Biochemist: What surface does this nanobody cover on its target, a DUF4258 domain-containing protein from a Chloroflexota bacterium? Here are the sequences.

Target: MELDYSDHALFRMRRRLISAESVEAVVDAPGLRVPDRNDPTIERFFGRYSLDDDRVLRVAVNTTASPWRIVTVFFDHRMRGRL

Starting nanobody: QVQLQESGGGLVQAGGSLTLSCAVSGLTFSRVVMGWFRQAPGKEREFVAAINRKGDRAYYTDSVKGRFTISRDNAKNTVFLQMNSLKPEDTAVYYCAASRSSQIPLLSSERVYKYWGQGTQVTVSS

Predicted complex (target, then binder):
């Protein structure tokens, strides 16, 4: 899967030590995929990240861009234990 | 040299149970994530379950959730797969595998597992 990454997403991934392989895997096979409430070009992709904890990775993707563009990535504390 | 040896396979009727074991030698068992994969005739090998280094967290493919339980005994260098409520579609050769990765998105891929067992046949008759 070919993805375009915003500078913001790359910065957060570096600071949080989030691998591009994990982002790509969550986008390819999410545990949950829902539209963003505020921006119709954005979908939110959720997936568990590590077998050593219950953190959930949230990936905001512009699915109207070609290739799809990763807008931001972070661990969503409200989703812990939900996936 | 690293060796992974599965055992406990066999023929069982639908609705039955089996426990698979995988004995591991030649590596530091407590430093690897252990997984189970299976390959049905004519199909690609698929992910079944993985368990973290401590043995306290597991991840399962959807079709086995609630029926299969992965566990490990780090003192005995052994990983287990308890299979309950078996169905004919569970018929496959089951492989244990070891990985140094704990990232769940990667653990369903064979490519992150460096070491593999020879497999054990599970046959579920109707």
């Amino acid at each position: 899967m070919e993805l375009d990454y915003s500078d913001h997403a790359l910065f957060r991934m570096r600071r949080r030590l989030i691998s591009a392989e994990s982002v790509e895997a969550v986008v390819d096979a999410p545990g949950l995929r829902v539209p963003d409430r505020n921006d119709p070009t954005i979908e939110r992709f959720f997936g568990r990240y590590s077998l050593d904890d219950d953190r959930v990775l949230r990936v905001a993707v512009n699915t109207t861009a070609s290739p799809w563009r990763i807008v931001t990535v972070f661990f969503d504390h409200r989703m812990r234990g939900r996936l | 040299q690293v060796q992974l040896q599965e055992s406990g396979g066999g023929l069982v009727q639908a609705g039955g149970s089996l426990t698979l074991s995988c004995a591991v030698s030649g590596l530091t068992f407590s430093r690897v994530v252990m997984g189970w994969f299976r390959q049905a005739p004519g199909k690609e090998r698929e992910f079944v379950a993985a368990i973290n280094r401590k043995g306290d967290r597991a991840y399962y493919t959807d079709s086995v959730k609630g029926r299969f339980t992965i566990s490990r005994d780090n003192a005995k260098n052994t990983v287990f797969l308890q299979m309950n409520s078996l169905k004919p579609e569970d018929t496959a050769v089951y492989y244990c595998a070891a990985s140094r990765s704990s990232q769940i998105p990667l653990l369903s891929s064979e490519r992150v597992y460096k070491y593999w067992g020879q497999g054990t046949q599970v046959t579920v008759s109707s």

Structural biologist: It covers a stretch from the target's strand residue R48 into the loop Y49 to D53, plus a neighbouring patch formed by S19 and the helix residues E21 and S22. The nanobody reaches these with CDR2 and CDR3. Numbering is sequential along each chain, with no antibody scheme. Every structure and binding outcome here is computed, not measured. Each variant is compared with the reference, meaning the best design so far.

Biochemist: Tell me if Y59->S in the nanobody compromises binding.

Structural biologist: No, predicted binding is intact. This CDR2 position only grazes the target's R48 and L51, as either tyrosine or serine, so the ring appears to add little. The binder's Q103 gains a hydrogen bond to the target's Y49, without evident benefit. The reference stays.

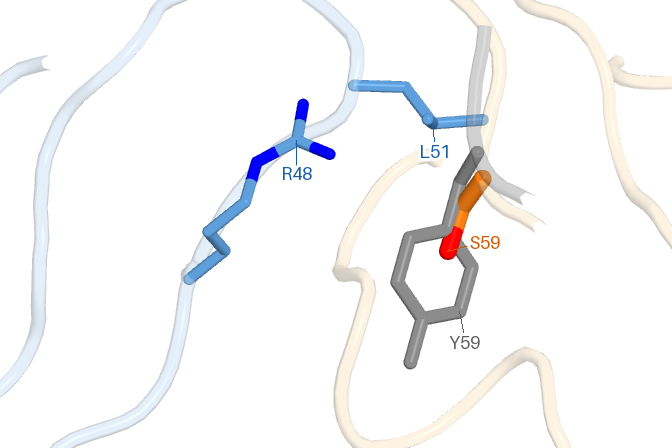
Y59->S beside R48 and L51, with the old side chain gray, the new one orange and target residues blue. Throughout, dashed lines are the polar contacts of just the one model drawn; only those that persist from model to model count as bonds in the text.

Biochemist: Is N52->Y bad news for binding?

Structural biologist: Yes, very bad news in the prediction. The binder's N52, in CDR2, lies against the target's L51 and hydrogen-bonds to its backbone. With tyrosine, no reliable pose emerges. A large ring probably cannot reproduce the short amide's close polar fit, so we keep asparagine.

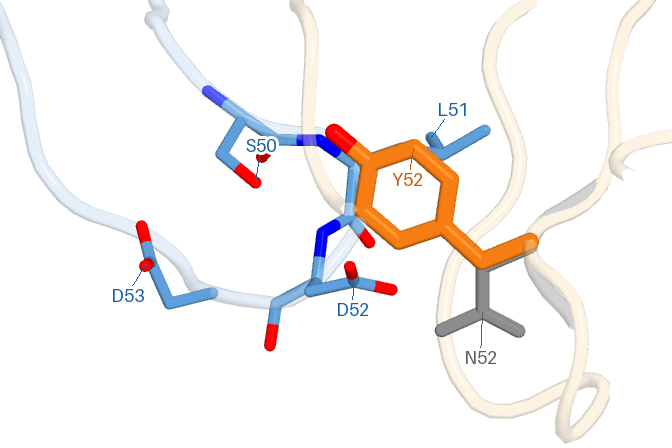
N52->Y laid onto the earlier pose, with the target's S50 to D53.

Biochemist: What's the binding outcome of S108->L?

Structural biologist: A predicted improvement, and this becomes the reference. Neither residue at this CDR3 position touches the target consistently. Elsewhere, the binder's V33 now packs against the target's L51, and Q103 bonds to Y49, though that bond also appears with Y59->S to no advantage. Leucine may help settle the loop, but the mechanism is unclear.

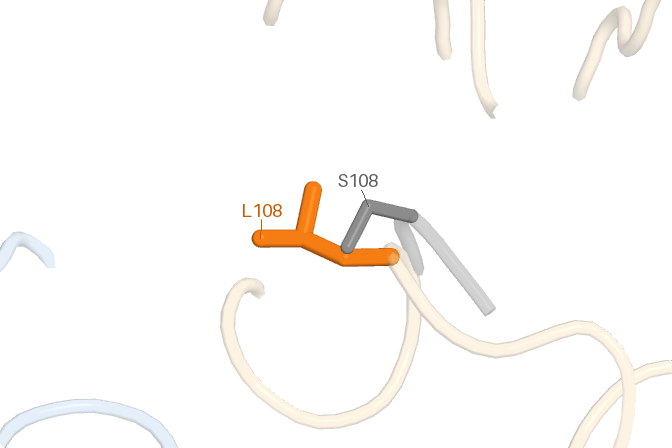
S108->L, with no target residue close enough to draw.

Biochemist: Would the L106->F variant bind more weakly than the reference, or more strongly?

Structural biologist: More weakly, the model says, so leucine stays. Both side chains rest against E21 on the target's helix, and the contacts don't explain the loss. Perhaps a rigid aromatic ring suits this spot in CDR3, beside a glutamate, less well than leucine does.

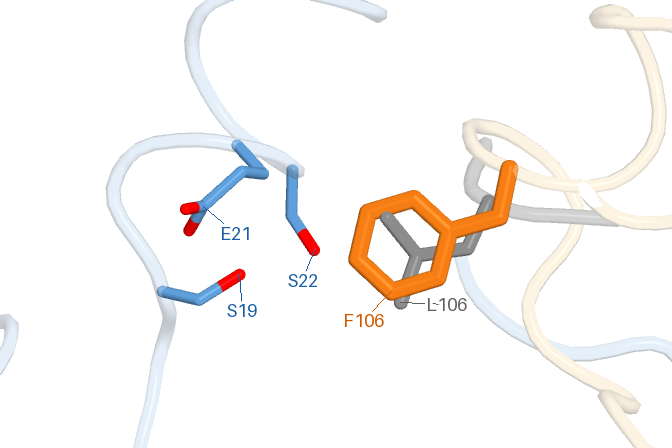
L106->F near the target's S19, E21 and S22.

Biochemist: Does A58->T compromise binding?

Structural biologist: No, computed binding holds about level. Alanine at this CDR2 position just brushes the target's R48 and L51, while the threonine variant makes a backbone hydrogen bond to R48. That bond doesn't require threonine's hydroxyl and brings no clear gain, so the swap is not kept.

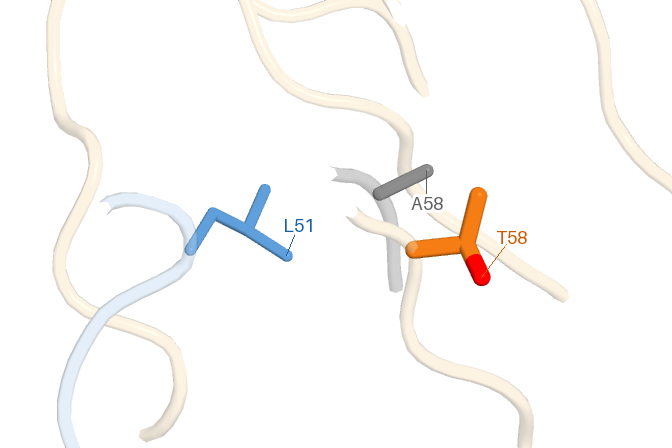
A58->T beside the target's L51.

Biochemist: Is V33->D bad news?

Structural biologist: Yes, the predicted loss is large. V33, in CDR1, sits against the target's L51, and with aspartate the model cannot place the nanobody confidently. Putting a carboxylate against a leucine probably costs it water without supplying a polar partner. Valine remains.

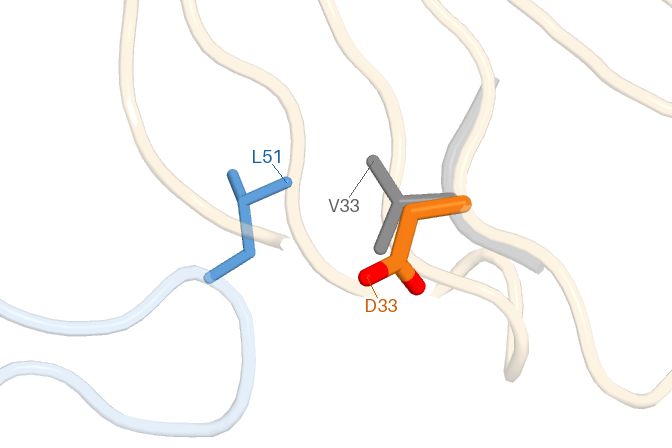
V33->D laid onto the earlier pose, with the target's L51.

Biochemist: What comes of R57->P?

Structural biologist: A steep reduction in predicted binding. The CDR2 arginine lies along the target's L51, D52 and D53, where a long, positive side chain suits an acidic loop. The proline variant has no dependable pose. Proline removes both reach and charge and also constrains the backbone, and these effects can't be separated here. We keep arginine.

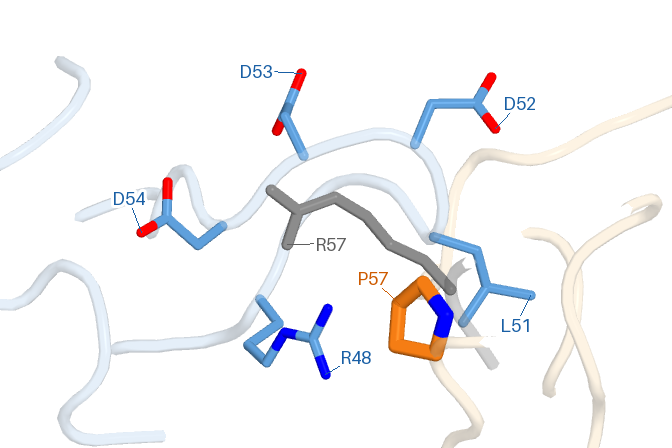
R57->P with the target's R48 and L51 to D54.

Biochemist: Would Y59->I bind more weakly or more strongly?

Structural biologist: More weakly, by prediction, so it is dropped. Isoleucine packs against the target's L51, which tyrosine hardly reaches, but the binder's V33 loses its own packing there. Since serine is tolerated, the missing ring is an unlikely cause. The branched side chain may instead disturb how its neighbours meet L51.

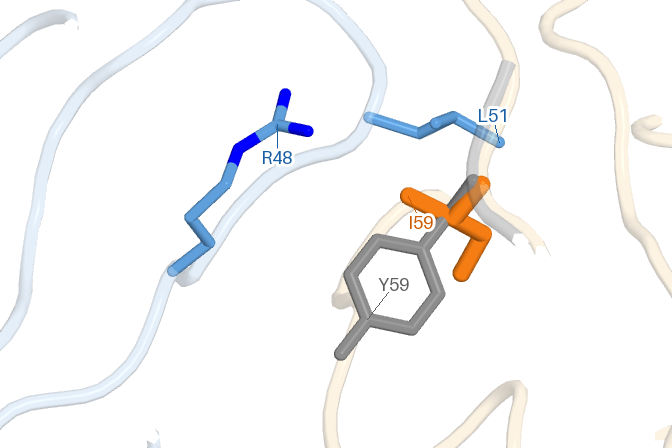
Y59->I beside the target's R48 and L51.

Biochemist: Tell me if P105->G compromises binding.

Structural biologist: It doesn't; it strengthens predicted binding, and joins L108 in the reference. This CDR3 proline packs against the target's S22, V26 and Y49, whereas glycine only skims E21, S22, A25 and Y49. Yet hydrogen bonds appear elsewhere: from the binder's R57 to the backbone of D52, from the S102 backbone to S50, and from Q103 to S19. I infer that a smaller, more flexible residue lets its neighbours seat better.

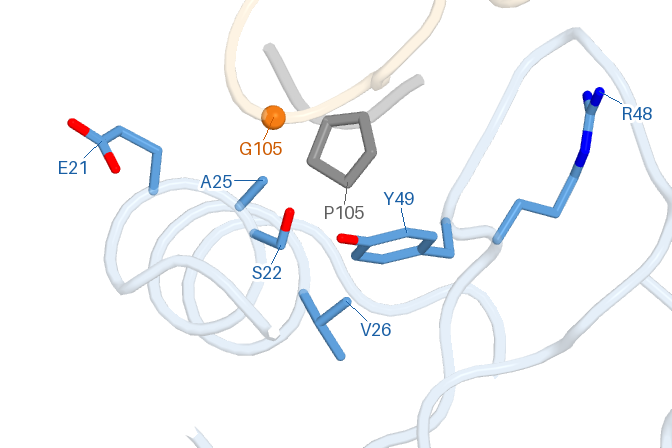
P105->G with the target's E21, S22, A25, V26, R48 and Y49.

Biochemist: Is R31->T bad news?

Structural biologist: Neither good nor bad, in the model. This CDR1 position makes no lasting contact with the target in either form, which fits the indifference to losing its charge. The reference is unchanged.

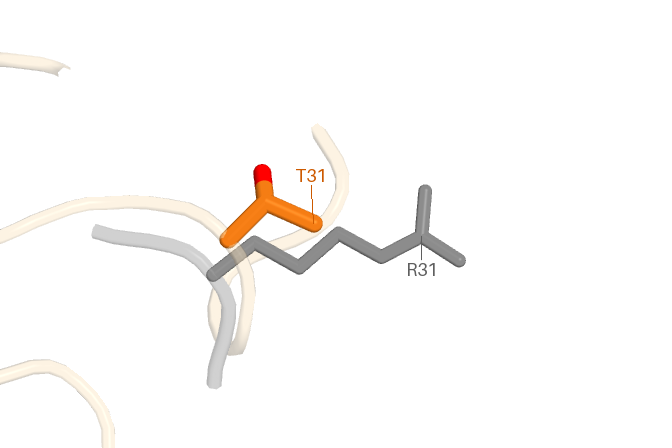
R31->T, with no target residue within drawing range.

Biochemist: What's the outcome of Q103->V?

Structural biologist: A computed improvement, carried forward as the new reference. The CDR3 glutamine hydrogen-bonds to the target's S19, S22 and Y49 and also packs against Y49. Valine keeps only the packing. Those bonds may be worth little, since water can satisfy the same groups, while a compact nonpolar side chain suits the tyrosine ring and has less freedom to lose on binding.

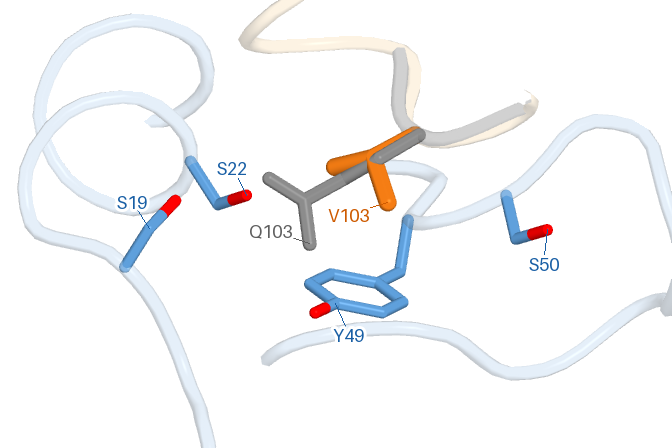
Q103->V with the target's S19, S22, Y49 and S50.

Biochemist: Would V33->I bind more weakly than that reference, or more strongly?

Structural biologist: Probably neither; the predictions are roughly equal. In the current reference, V33 is only in marginal contact with the target's L51, and the longer isoleucine packs against it. Together with the aspartate result, this suggests that nonpolar character matters more here than extra reach. Valine stays.

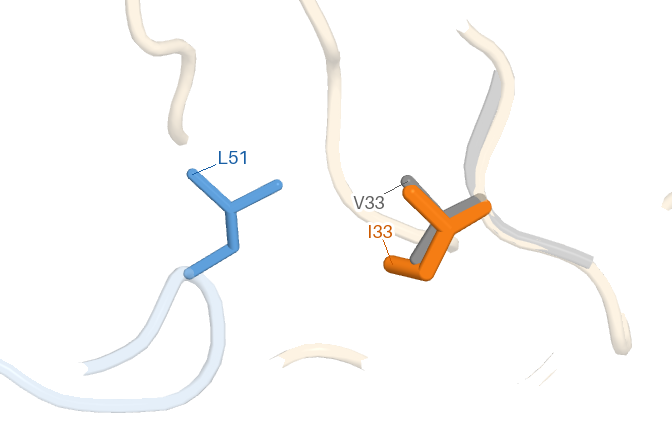
V33->I beside the target's L51.

Biochemist: Does N52->Y compromise binding on this newer background?

Structural biologist: Yes, predicted binding is again severely compromised. Asparagine still packs against the target's L51 and bonds to its backbone, and tyrosine again leaves the pose uncertain. The CDR3 changes don't rescue the swap, so it is set aside.

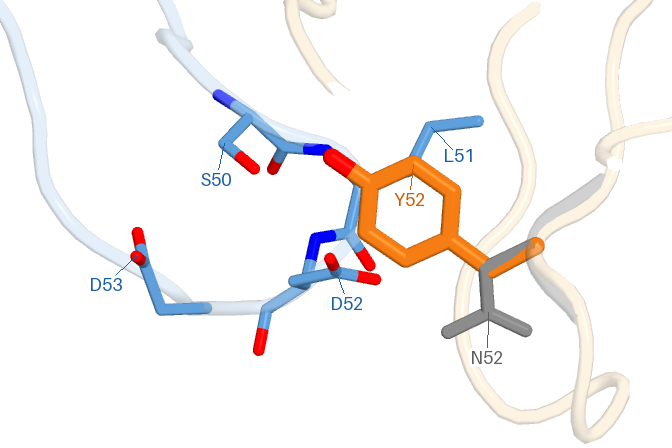
N52->Y superimposed on the earlier pose, with the target's S50 to D53.

Biochemist: Is V103->K bad news?

Structural biologist: Yes, the model ranks it far below the reference, which keeps valine. Lysine still packs against the target's Y49, so the contacts alone don't account for the drop. Because the long but neutral glutamine does much less harm, I suspect the cost of holding a positive charge partly out of water.

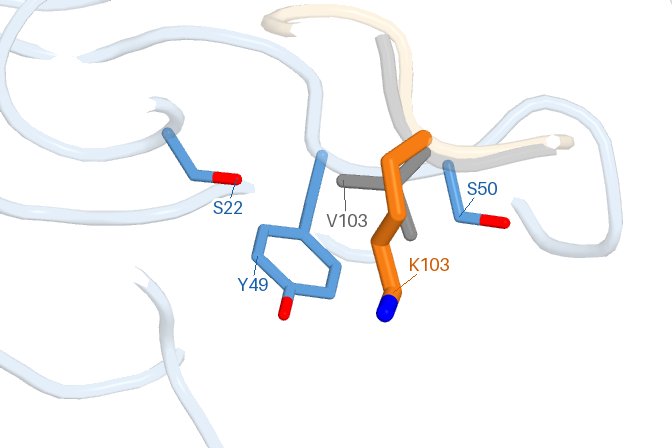
V103->K with the target's S22, Y49 and S50.

Biochemist: What's the binding outcome of N52->I?

Structural biologist: A large predicted reduction, so asparagine stays. Isoleucine cannot make the side-chain hydrogen bond to the target's L51 backbone, and no trustworthy pose results. It is much nearer to asparagine in size than tyrosine is, so bulk alone seems an insufficient explanation. Both results point to a small, well-placed polar group.

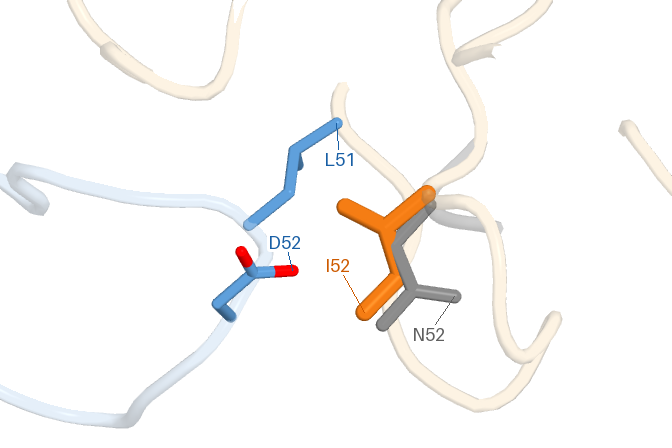
N52->I laid onto the earlier pose, with the target's L51 and D52.

Biochemist: Would I104->F bind more weakly or more strongly?

Structural biologist: Much more weakly, according to the prediction, and it is not kept. This CDR3 isoleucine packs along the target's R48 to L51 and pairs backbone to backbone with Y49. Phenylalanine retains that pairing and most of the packing, except against Y49. In CDR2, however, N52 trades its bond to the L51 backbone for one to D52, R57 comes off L51, and A58 loses a backbone bond to R48 that the reference has by now. New packing of V103 on S22 and L106 on A25 doesn't compensate. The larger ring seems to shift the nanobody out of its close fit.

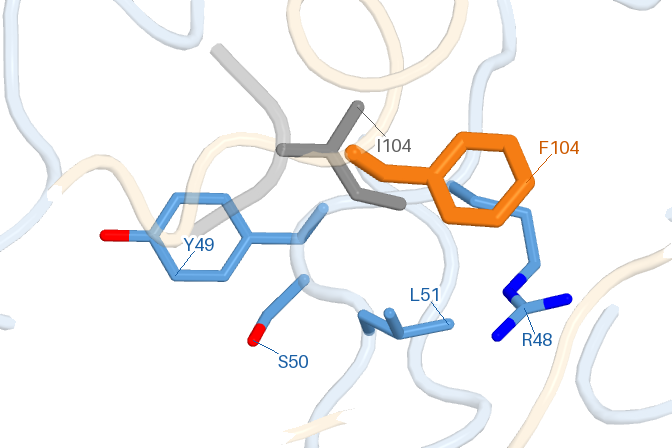
I104->F with the target's R48 to L51.

Biochemist: Which design is best overall?

Structural biologist: The one carrying Q103->V/P105->G/S108->L, all in CDR3. Its predicted binding is far better than the start's, and its modelled interface is confident.

Final nanobody: QVQLQESGGGLVQAGGSLTLSCAVSGLTFSRVVMGWFRQAPGKEREFVAAINRKGDRAYYTDSVKGRFTISRDNAKNTVFLQMNSLKPEDTAVYYCAASRSSVIGLLLSERVYKYWGQGTQVTVSS

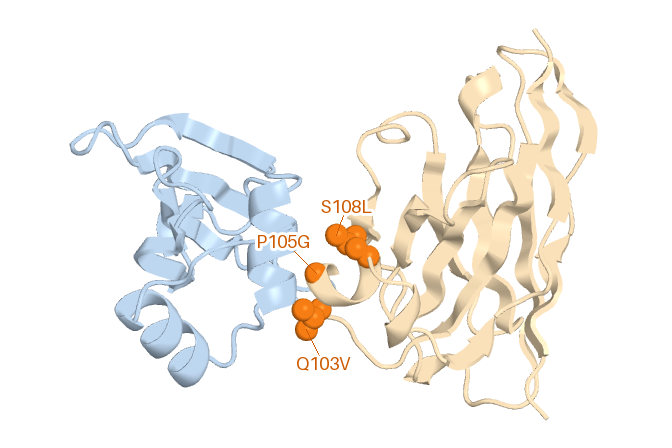
The final complex, with the target pale blue, the nanobody pale orange and the side chains that differ from the start as orange spheres.

Biochemist: So what does this target want from a binder?

Structural biologist: The predictions favor a close fit along its R48 to D53, centred on L51. In the binder, that means a small amide at 52 to meet the L51 backbone, arginine at 57 along the acidic loop, and isoleucine at 104 packed beside the backbone pairing with Y49. S102 adds hydrogen bonds to the target's S50, L51 and D52, and L107 packs against L51, though neither is varied here.

Around that core, they favor valine at 103 against Y49, glycine at 105, leucine at 106 beside E21, valine or isoleucine at 33, and leucine at 108, whose benefit looks indirect. They disfavor aspartate at 33, lysine at 103, proline at 57, isoleucine at 59, tyrosine or isoleucine at 52, and phenylalanine at 104 or 106. Extra contacts alone are a poor guide: at 103 and 105, the predictions prefer side chains that make fewer of their own.